The target is a bacterial GYD domain-containing protein.

Target sequence: MSVFFMFGKYSMESLKQVSPDRTEKAVALIRRHGGDVKSMYTLLGEHDLVFIVNFPTMEEAMLASVGLNRLTGISFSTSPALTVEKFDKMIAKAGDI

Starting nanobody, numbered sequentially along the chain: EVQLLESGGGEVQPGGSLRLSCAASGFALSDRLTSWYRQAPGKQREWVSYITASGGTDYAESVKGRFTISRDNAKNTLYLQMSSLRAEDTAVYYCAKLTNLYSDDGIVSWDYVWGQGTLVTVKP

Here is the predicted structure of the unmutated complex.
Amino acid sequence: MSVFFMFGKYSMESLKQVSPDRTEKAVALIRRHGGDVKSMYTLLGEHDLVFIVNFPTMEEAMLASVGLNRLTGISFSTSPALTVEKFDKMIAKAGDI
Amino acid sequence: EVQLLESGGGEVQPGGSLRLSCAASGFALSDRLTSWYRQAPGKQREWVSYITASGGTDYAESVKGRFTISRDNAKNTLYLQMSSLRAEDTAVYYCAKLTNLYSDDGIVSWDYVWGQGTLVTVKP
């Protein structure tokens, strides 16, 4: 399982169609791709929301990102991520790079 | 406190039909998305269908046109009507309630609460 940050932007059309069902549909879609939702936040700024999720593979994360776009009309920019702690441990073990 | 109890599984010939039931307690089916999942021996659990709080439905491509999800709000019971059953439909079927979990920090996560499952066997 790897961590992904899914940054979403509403379209004008998707803003008009927001409903309570949409969130649970999105979670159900993530879950059916083997994903696990860690957190969801709405945002002010460049993006309108972020999902912090686990997926077993990058392929499943890509499929979920496409599926969520089709389901909700929200455009997702998805990034794999590591914790700062894990990154620091990797750098310490690698020595000179 | 939240409980989901599946029933209606059994043995059936190819092309046959079964109706699965999921009796829910501790929440109203009209308040949450609920799902059917299935797990064949040696395979990962896979999504079959859901019904949303407002009554919208969706299906996995492998069952579309053959399975119908429904619910009875008065009995608080979720159903899966299965028809044109095939050998590949043999699995333990689970109903599942989507819920959110709150931490003390206000962080919200999402998970399913699962039933115990009911076995469906489609004879070869």
């Amino acid at each position: 399982m790897s961590v992904f940050f899914m940054f979403g932007k509403y379209s004008m059309e998707s803003l008009k169609q927001v409903s309570p069902d949409r969130t649970e549909k999105a979670v159900a879609l993530i879950r059916r791709h083997g994903g696990d939702v860690k957190s969801m936040y709405t945002l002010l700024g460049e993006h309108d929301l972020v999902f912090i999720v686990n997926f077993p593979t990058m392929e499943e994360a890509m499929l979920a990102s496409v599926g969520l776009n089709r389901l909700t009309g929200i455009s997702f920019s998805t990034s794999p991520a590591l914790t700062v702690e894990k990154f620091d441990k990797m750098i310490a073990k690698a020595g000179d790079i | 406190e939240v409980q989901l109890l599946e029933s209606g599984g059994g043995e059936v010939q190819p092309g046959g039909s079964l109706r699965l039931s999921c009796a829910a307690s501790g929440f109203a089916l009209s308040d949450r998305l609920t799902s059917w999942y299935r797990q064949a021996p040696g395979k990962q659990r896979e999504w079959v269908s859901y019904i949303t709080a407002s009554g919208g439905t969706d299906y996995a491509e492998s069952v579309k046109g053959r399975f119908t999800i429904s619910r009875d709000n008065a009995k608080n019971t979720l159903y899966l009507q299965m028809s044109s059953l095939r050998a590949e439909d043999t699995a333990v079927y689970y109903c599942a309630k989507l819920t959110n979990l709150y931490s003390d920090d206000g962080i919200v996560s999402w998970d399913y609460v699962w039933g115990q499952g009911t076995l469906v066997t489609v004879k070869p």

All structures and binding outcomes described here are computed, and none has been measured.

The first mutant combines A53I, G56D and W110Y, and is predicted to bind far more weakly than the starting design, which remains the template for further substitutions. In the template, binder W110 in CDR3 rests against target T23, E24, V27 and V37, while in CDR2 A53 only grazes target D21 and G56 has no stable partner. The mutant cannot be placed reliably on the target, so the contacts do not reveal which substitution, or which combination, is responsible.

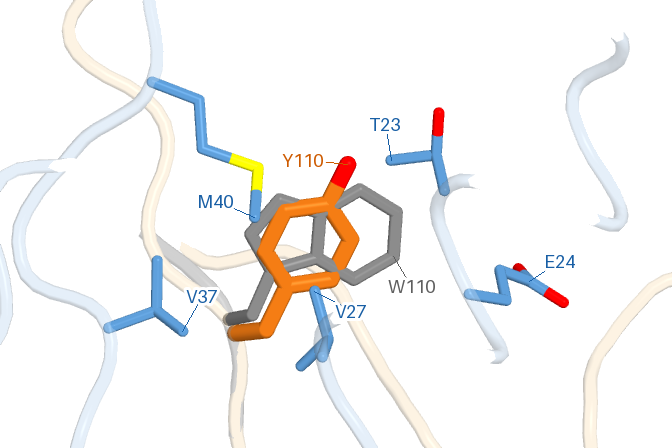
Binder W110Y beside target T23, E24, V27, V37 and M40, with the old side chain in gray, the new one in orange and target residues in blue. Throughout, dashed lines are the polar contacts of just the one model drawn; the text goes by what most predictions agree on, which may be fewer bonds.

L33Y, alone in CDR1, underperforms badly in silico. Binder L33 hydrogen-bonds through its backbone to target E24 and fits against E24 and A28. With tyrosine there is no dependable binding mode, which suggests that this spot on the target helix lacks room for an aromatic ring.

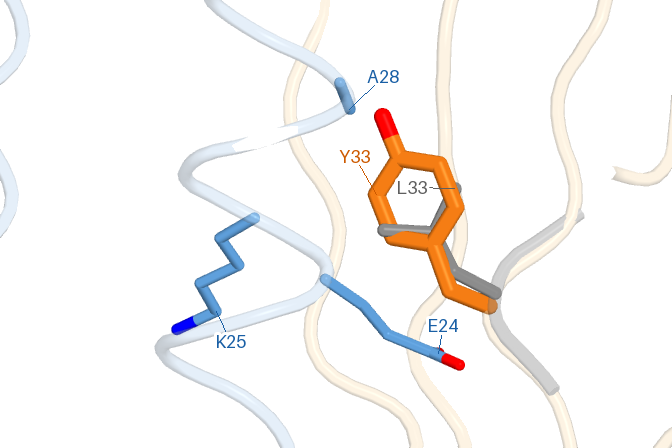
Binder L33Y, overlaid on the template's pose, with target E24, K25 and A28.

Together, L29V, T52S and A53I are predicted to boost binding, and this mutant becomes the template. Where alanine only brushes target D21, binder I53 lies against P20, D21 and E24 and forms a backbone hydrogen bond to D21. Binder S52 retains threonine's hydrogen bond to target D21 and its contact with K25, and binder L33 now reaches K25 too. Binder position 29 has no lasting contact before or after. The added packing of isoleucine is the likeliest explanation, although no substitution is tested separately.

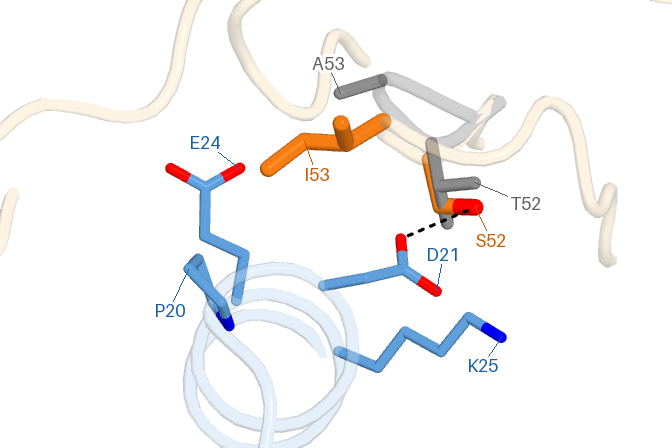
Binder T52S and A53I with target P20, D21, E24 and K25.

The mutant carrying L98R and V108Q is a much poorer predicted binder. In the template's CDR3, L98 sits against target E24 and V27, while V108 merely skims target K38 and S39. The mutant has no trustworthy pose. A long, charged side chain may suit the nonpolar V27 poorly even with E24 nearby, but V108Q could also contribute.

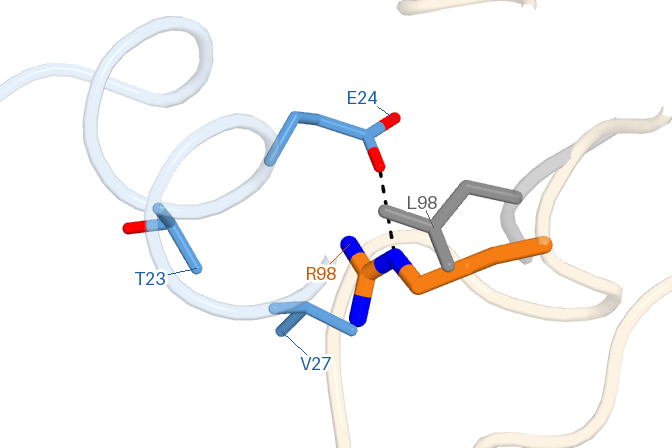
Binder L98R with target T23, E24 and V27.

R32N, S54M and L98W are jointly predicted to diminish binding sharply, and the template is unchanged. Binder R32 forms a salt bridge with target E24, which asparagine cannot reproduce. Methionine lacks the hydroxyl that binder S54 offers to target D21, and tryptophan may crowd the site of binder L98. Any of these could explain why the modelled complex is uncertain.

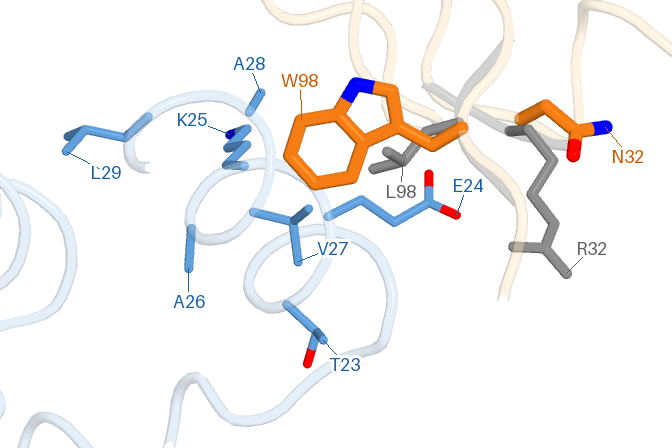
Binder L98W and R32N, overlaid on the template's pose, with target residues T23 through L29.

R32L by itself is predicted to bind far more weakly. Leucine cannot form the salt bridge from binder R32 to target E24, and no convincing pose remains. This single substitution shows that the position matters in the predictions, probably because of its positive charge and reach.

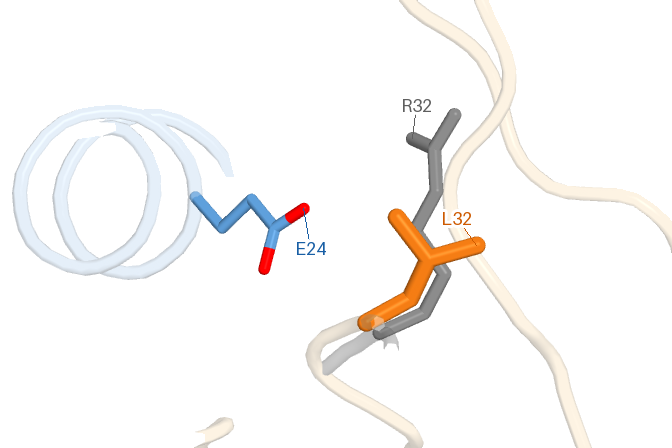
Binder R32L with target E24.

A mutant with R32N, Y50E and W110R also underperforms by a wide margin in silico. Besides giving up the charge that pairs with target E24, it removes binder Y50 from target K25 and A28, and binder W110 from a patch that includes target V27, V37 and M40. Charged side chains are plausibly poor replacements for these rings, but without a reliable complex the effects cannot be separated.

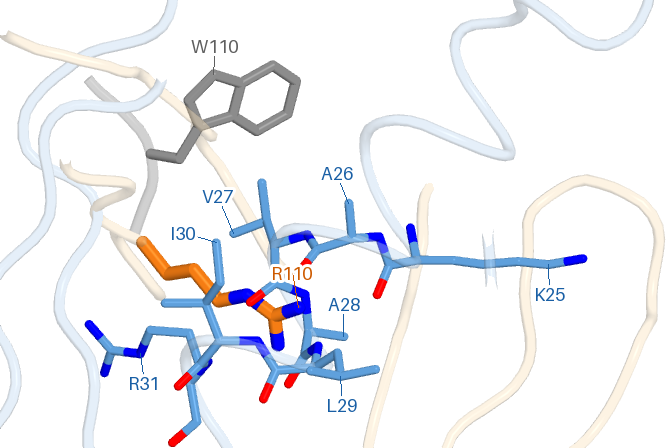
Binder W110R, overlaid on the template's pose, with target residues K25 through R31.

A28I with S109T leaves predicted binding about the same, and neither is carried forward. Binder position 28 makes no consistent contact as either alanine or isoleucine. Binder S109 lightly touches target V37 and K38, and threonine just grazes K38. Such marginal contacts fit the neutral result.

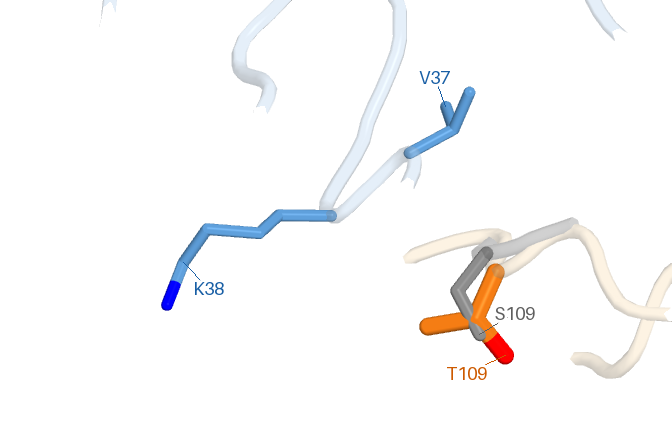
Binder S109T with target V37 and K38.

Pairing Y50F with L98Y gives a far poorer predicted binder, with no well-defined position on the target. Phenylalanine preserves the ring that binder Y50 lays on target K25 and A28, whereas tyrosine adds considerable bulk where binder L98 meets target E24 and V27. Crowding at position 98 seems the more likely cause, though the loss of the hydroxyl at position 50 is not ruled out.

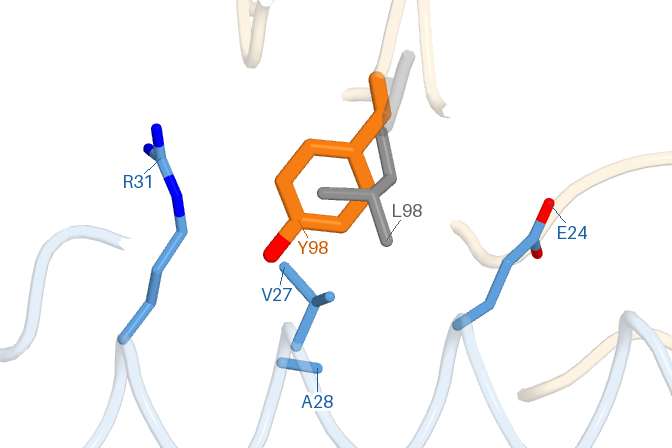
Binder L98Y with target E24, V27, A28 and R31.

The combination of L98K, S109T and Y112H is predicted to diminish binding greatly. Lysine brings a charge to the leucine site beside target V27, and histidine shrinks the ring that binder Y112 rests on target R31. The mutant's own contacts cannot be read with confidence. S109T appears tolerated alongside A28I, so suspicion falls on the other two substitutions.

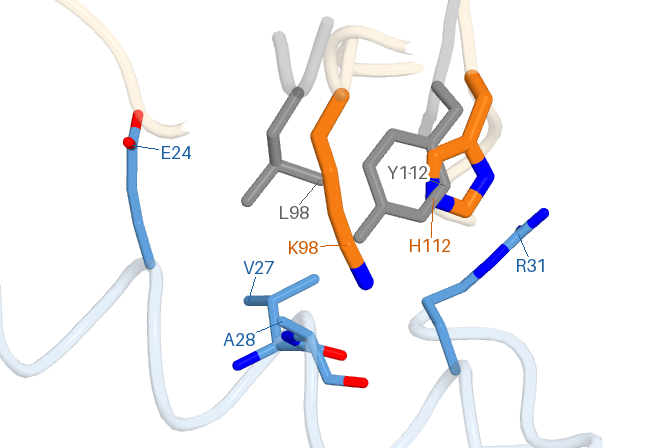
Binder L98K and Y112H, overlaid on the template's pose, with target E24, V27, A28 and R31.

With L33F, W110K and D111F, the nanobody is predicted to bind much more weakly. These substitutions put a ring at binder position 33 again, replace tryptophan's broad packing surface with a charged chain, and remove the salt bridge from binder D111 to target R31. No credible pose emerges, and each change is a plausible contributor.

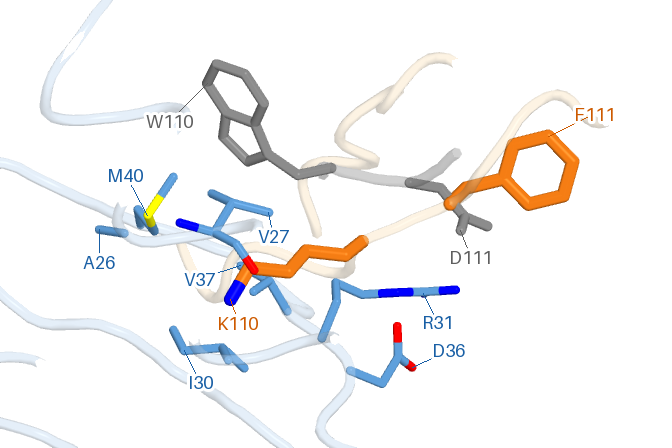
Binder W110K and D111F, overlaid on the template's pose, with target residues including V27, R31, V37 and M40.

W110Y on its own outperforms the template in silico and is carried forward. Binder Y110 stays against target T23, V27 and M40 but gives up tryptophan's contacts with E24 and V37. Meanwhile, binder S109 gains a hydrogen bond to the backbone of target V37, and binder R32 adds packing against target E24. The smaller ring may let CDR3 settle closer to the target strand while still covering the nonpolar patch.

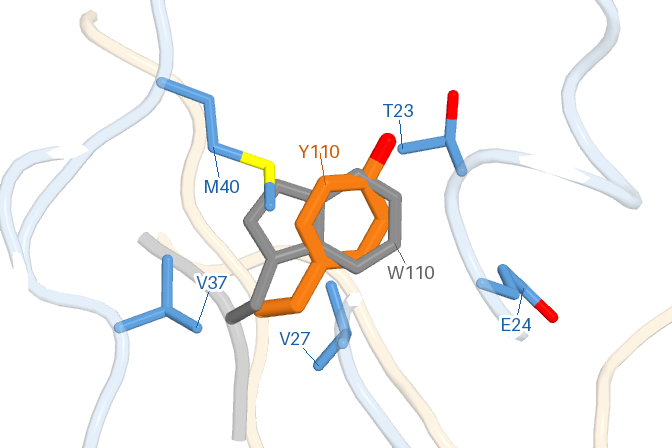
Binder W110Y with target T23, E24, V27, V37 and M40.

Adding G56D and N100P is predicted to boost binding, making this mutant the new template. Unlike glycine, binder D56 reaches target K25, lying against it and forming a salt bridge, although it also comes close to the like charge of target D21. Binder Y110 trades target T23 for E24, and binder R32 loses its extra packing but keeps its salt bridge. Position 100 has no stable target contact in either form, yet proline could stiffen CDR3, so the gain cannot be assigned to D56 alone.

This template contains all the substitutions of the first mutant, now accompanied by L29V, T52S and N100P. Their predicted effect evidently depends on the surrounding sequence, in a way the contacts do not explain.

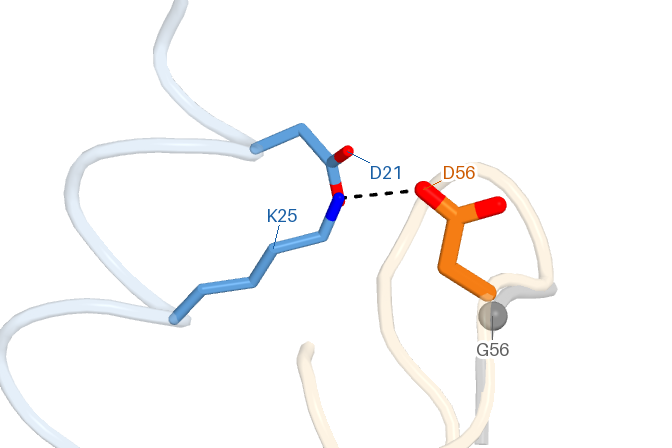
Binder G56D with target D21 and K25.

The single substitution R32Y yields a much poorer predicted binder and is not kept. Tyrosine cannot replace the salt bridge from binder R32 to target E24, and the mutant's placement is unreliable. Leucine, tyrosine and, in combinations, asparagine all fare badly here, which points to charge as the missing property.

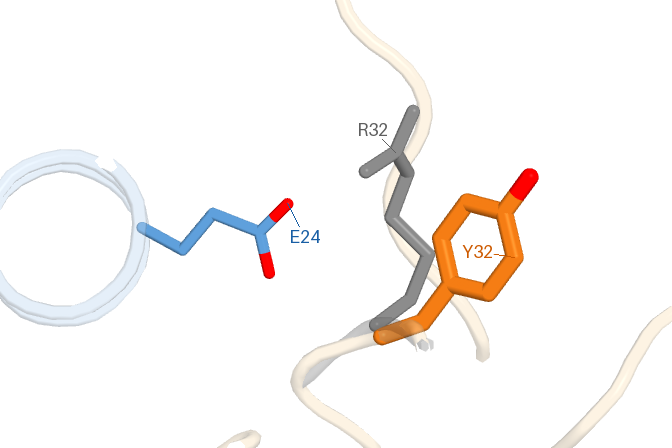
Binder R32Y, overlaid on the template's pose, with target E24.

I53F, L98S and Y110E together underperform heavily in silico, leaving no clear binding mode. Phenylalanine changes the shape that binder I53 presents to target D21 and E24, and serine removes most of the side chain that binder L98 sets against target V27. Glutamate at binder position 110 would face nonpolar target V27 and M40 and acidic E24. Lost packing and charge repulsion may both play a part.

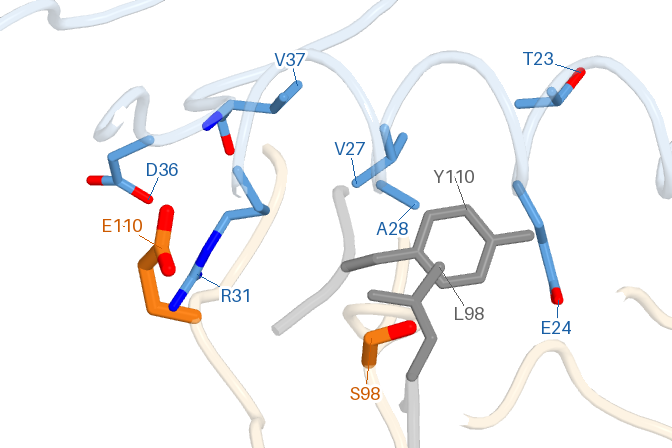
Binder Y110E and L98S, overlaid on the template's pose, with target residues including T23, E24, V27 and V37.

D56G and Y110W, which restore the starting residues at both positions, are predicted to diminish binding greatly, so the template stands. Binder G56 loses the salt bridge and packing with target K25. Binder W110 still meets target E24 and V27 and adds a backbone hydrogen bond to R31, but lacks tyrosine's contact with M40. The result supports keeping D56 and Y110, without showing how much each contributes.

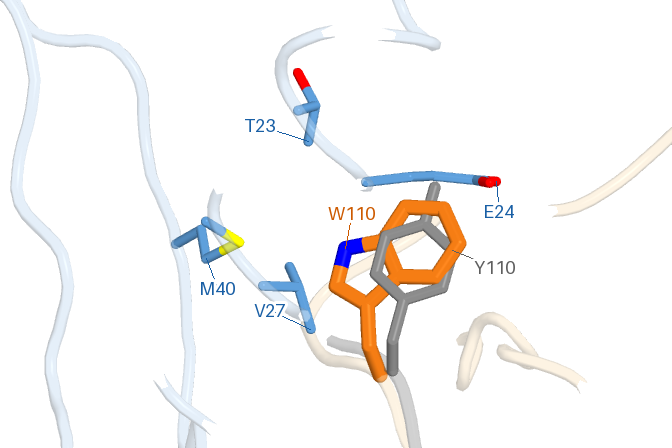
Binder Y110W with target T23, E24, V27 and M40.

The best design overall carries L29V, T52S, A53I, G56D, N100P and W110Y. It is predicted to bind far more tightly than the starting nanobody, and its interface is modelled with confidence.

Final sequence: EVQLLESGGGEVQPGGSLRLSCAASGFAVSDRLTSWYRQAPGKQREWVSYISISGDTDYAESVKGRFTISRDNAKNTLYLQMSSLRAEDTAVYYCAKLTPLYSDDGIVSYDYVWGQGTLVTVKP

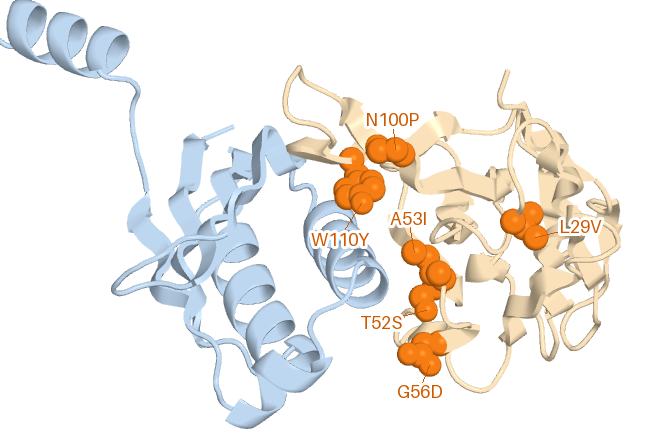
The whole final complex, with the target in pale blue, the binder in pale orange and side chains that differ from the start as orange spheres.

The predictions favor a binder that matches the charges along the target's helical face from D21 to R32. Binder R32 pairs with target E24, binder D56 with target K25, binder D111 with target R31, and binder D58 with target R32, which also rests against binder framework residue W47. Of these, only binder R32 is tested by single substitutions, and they favor keeping arginine. Around target D21, the preferred CDR2 has small hydrogen-bonding serines at 52 and 54 flanking an isoleucine at 53.

For packing, the predictions favor leucines at binder positions 33 and 98, over target A28 and V27 respectively, and tyrosine rather than tryptophan at 110, over target V27 and M40. Binder Y50 covers target K25 and A28, and binder Y112 covers target R31. At the target strand, binder V108 and S109 hydrogen-bond to the backbones of target M40 and V37 respectively.

The clearest changes to avoid are an uncharged residue at binder position 32 and an aromatic ring at 33. The predictions also disfavor replacing binder L98 or placing a charge at 110, though that evidence comes only from combined substitutions. Because the same substitutions can fare differently in different backgrounds, one that underperforms as part of a group is still worth evaluating alone.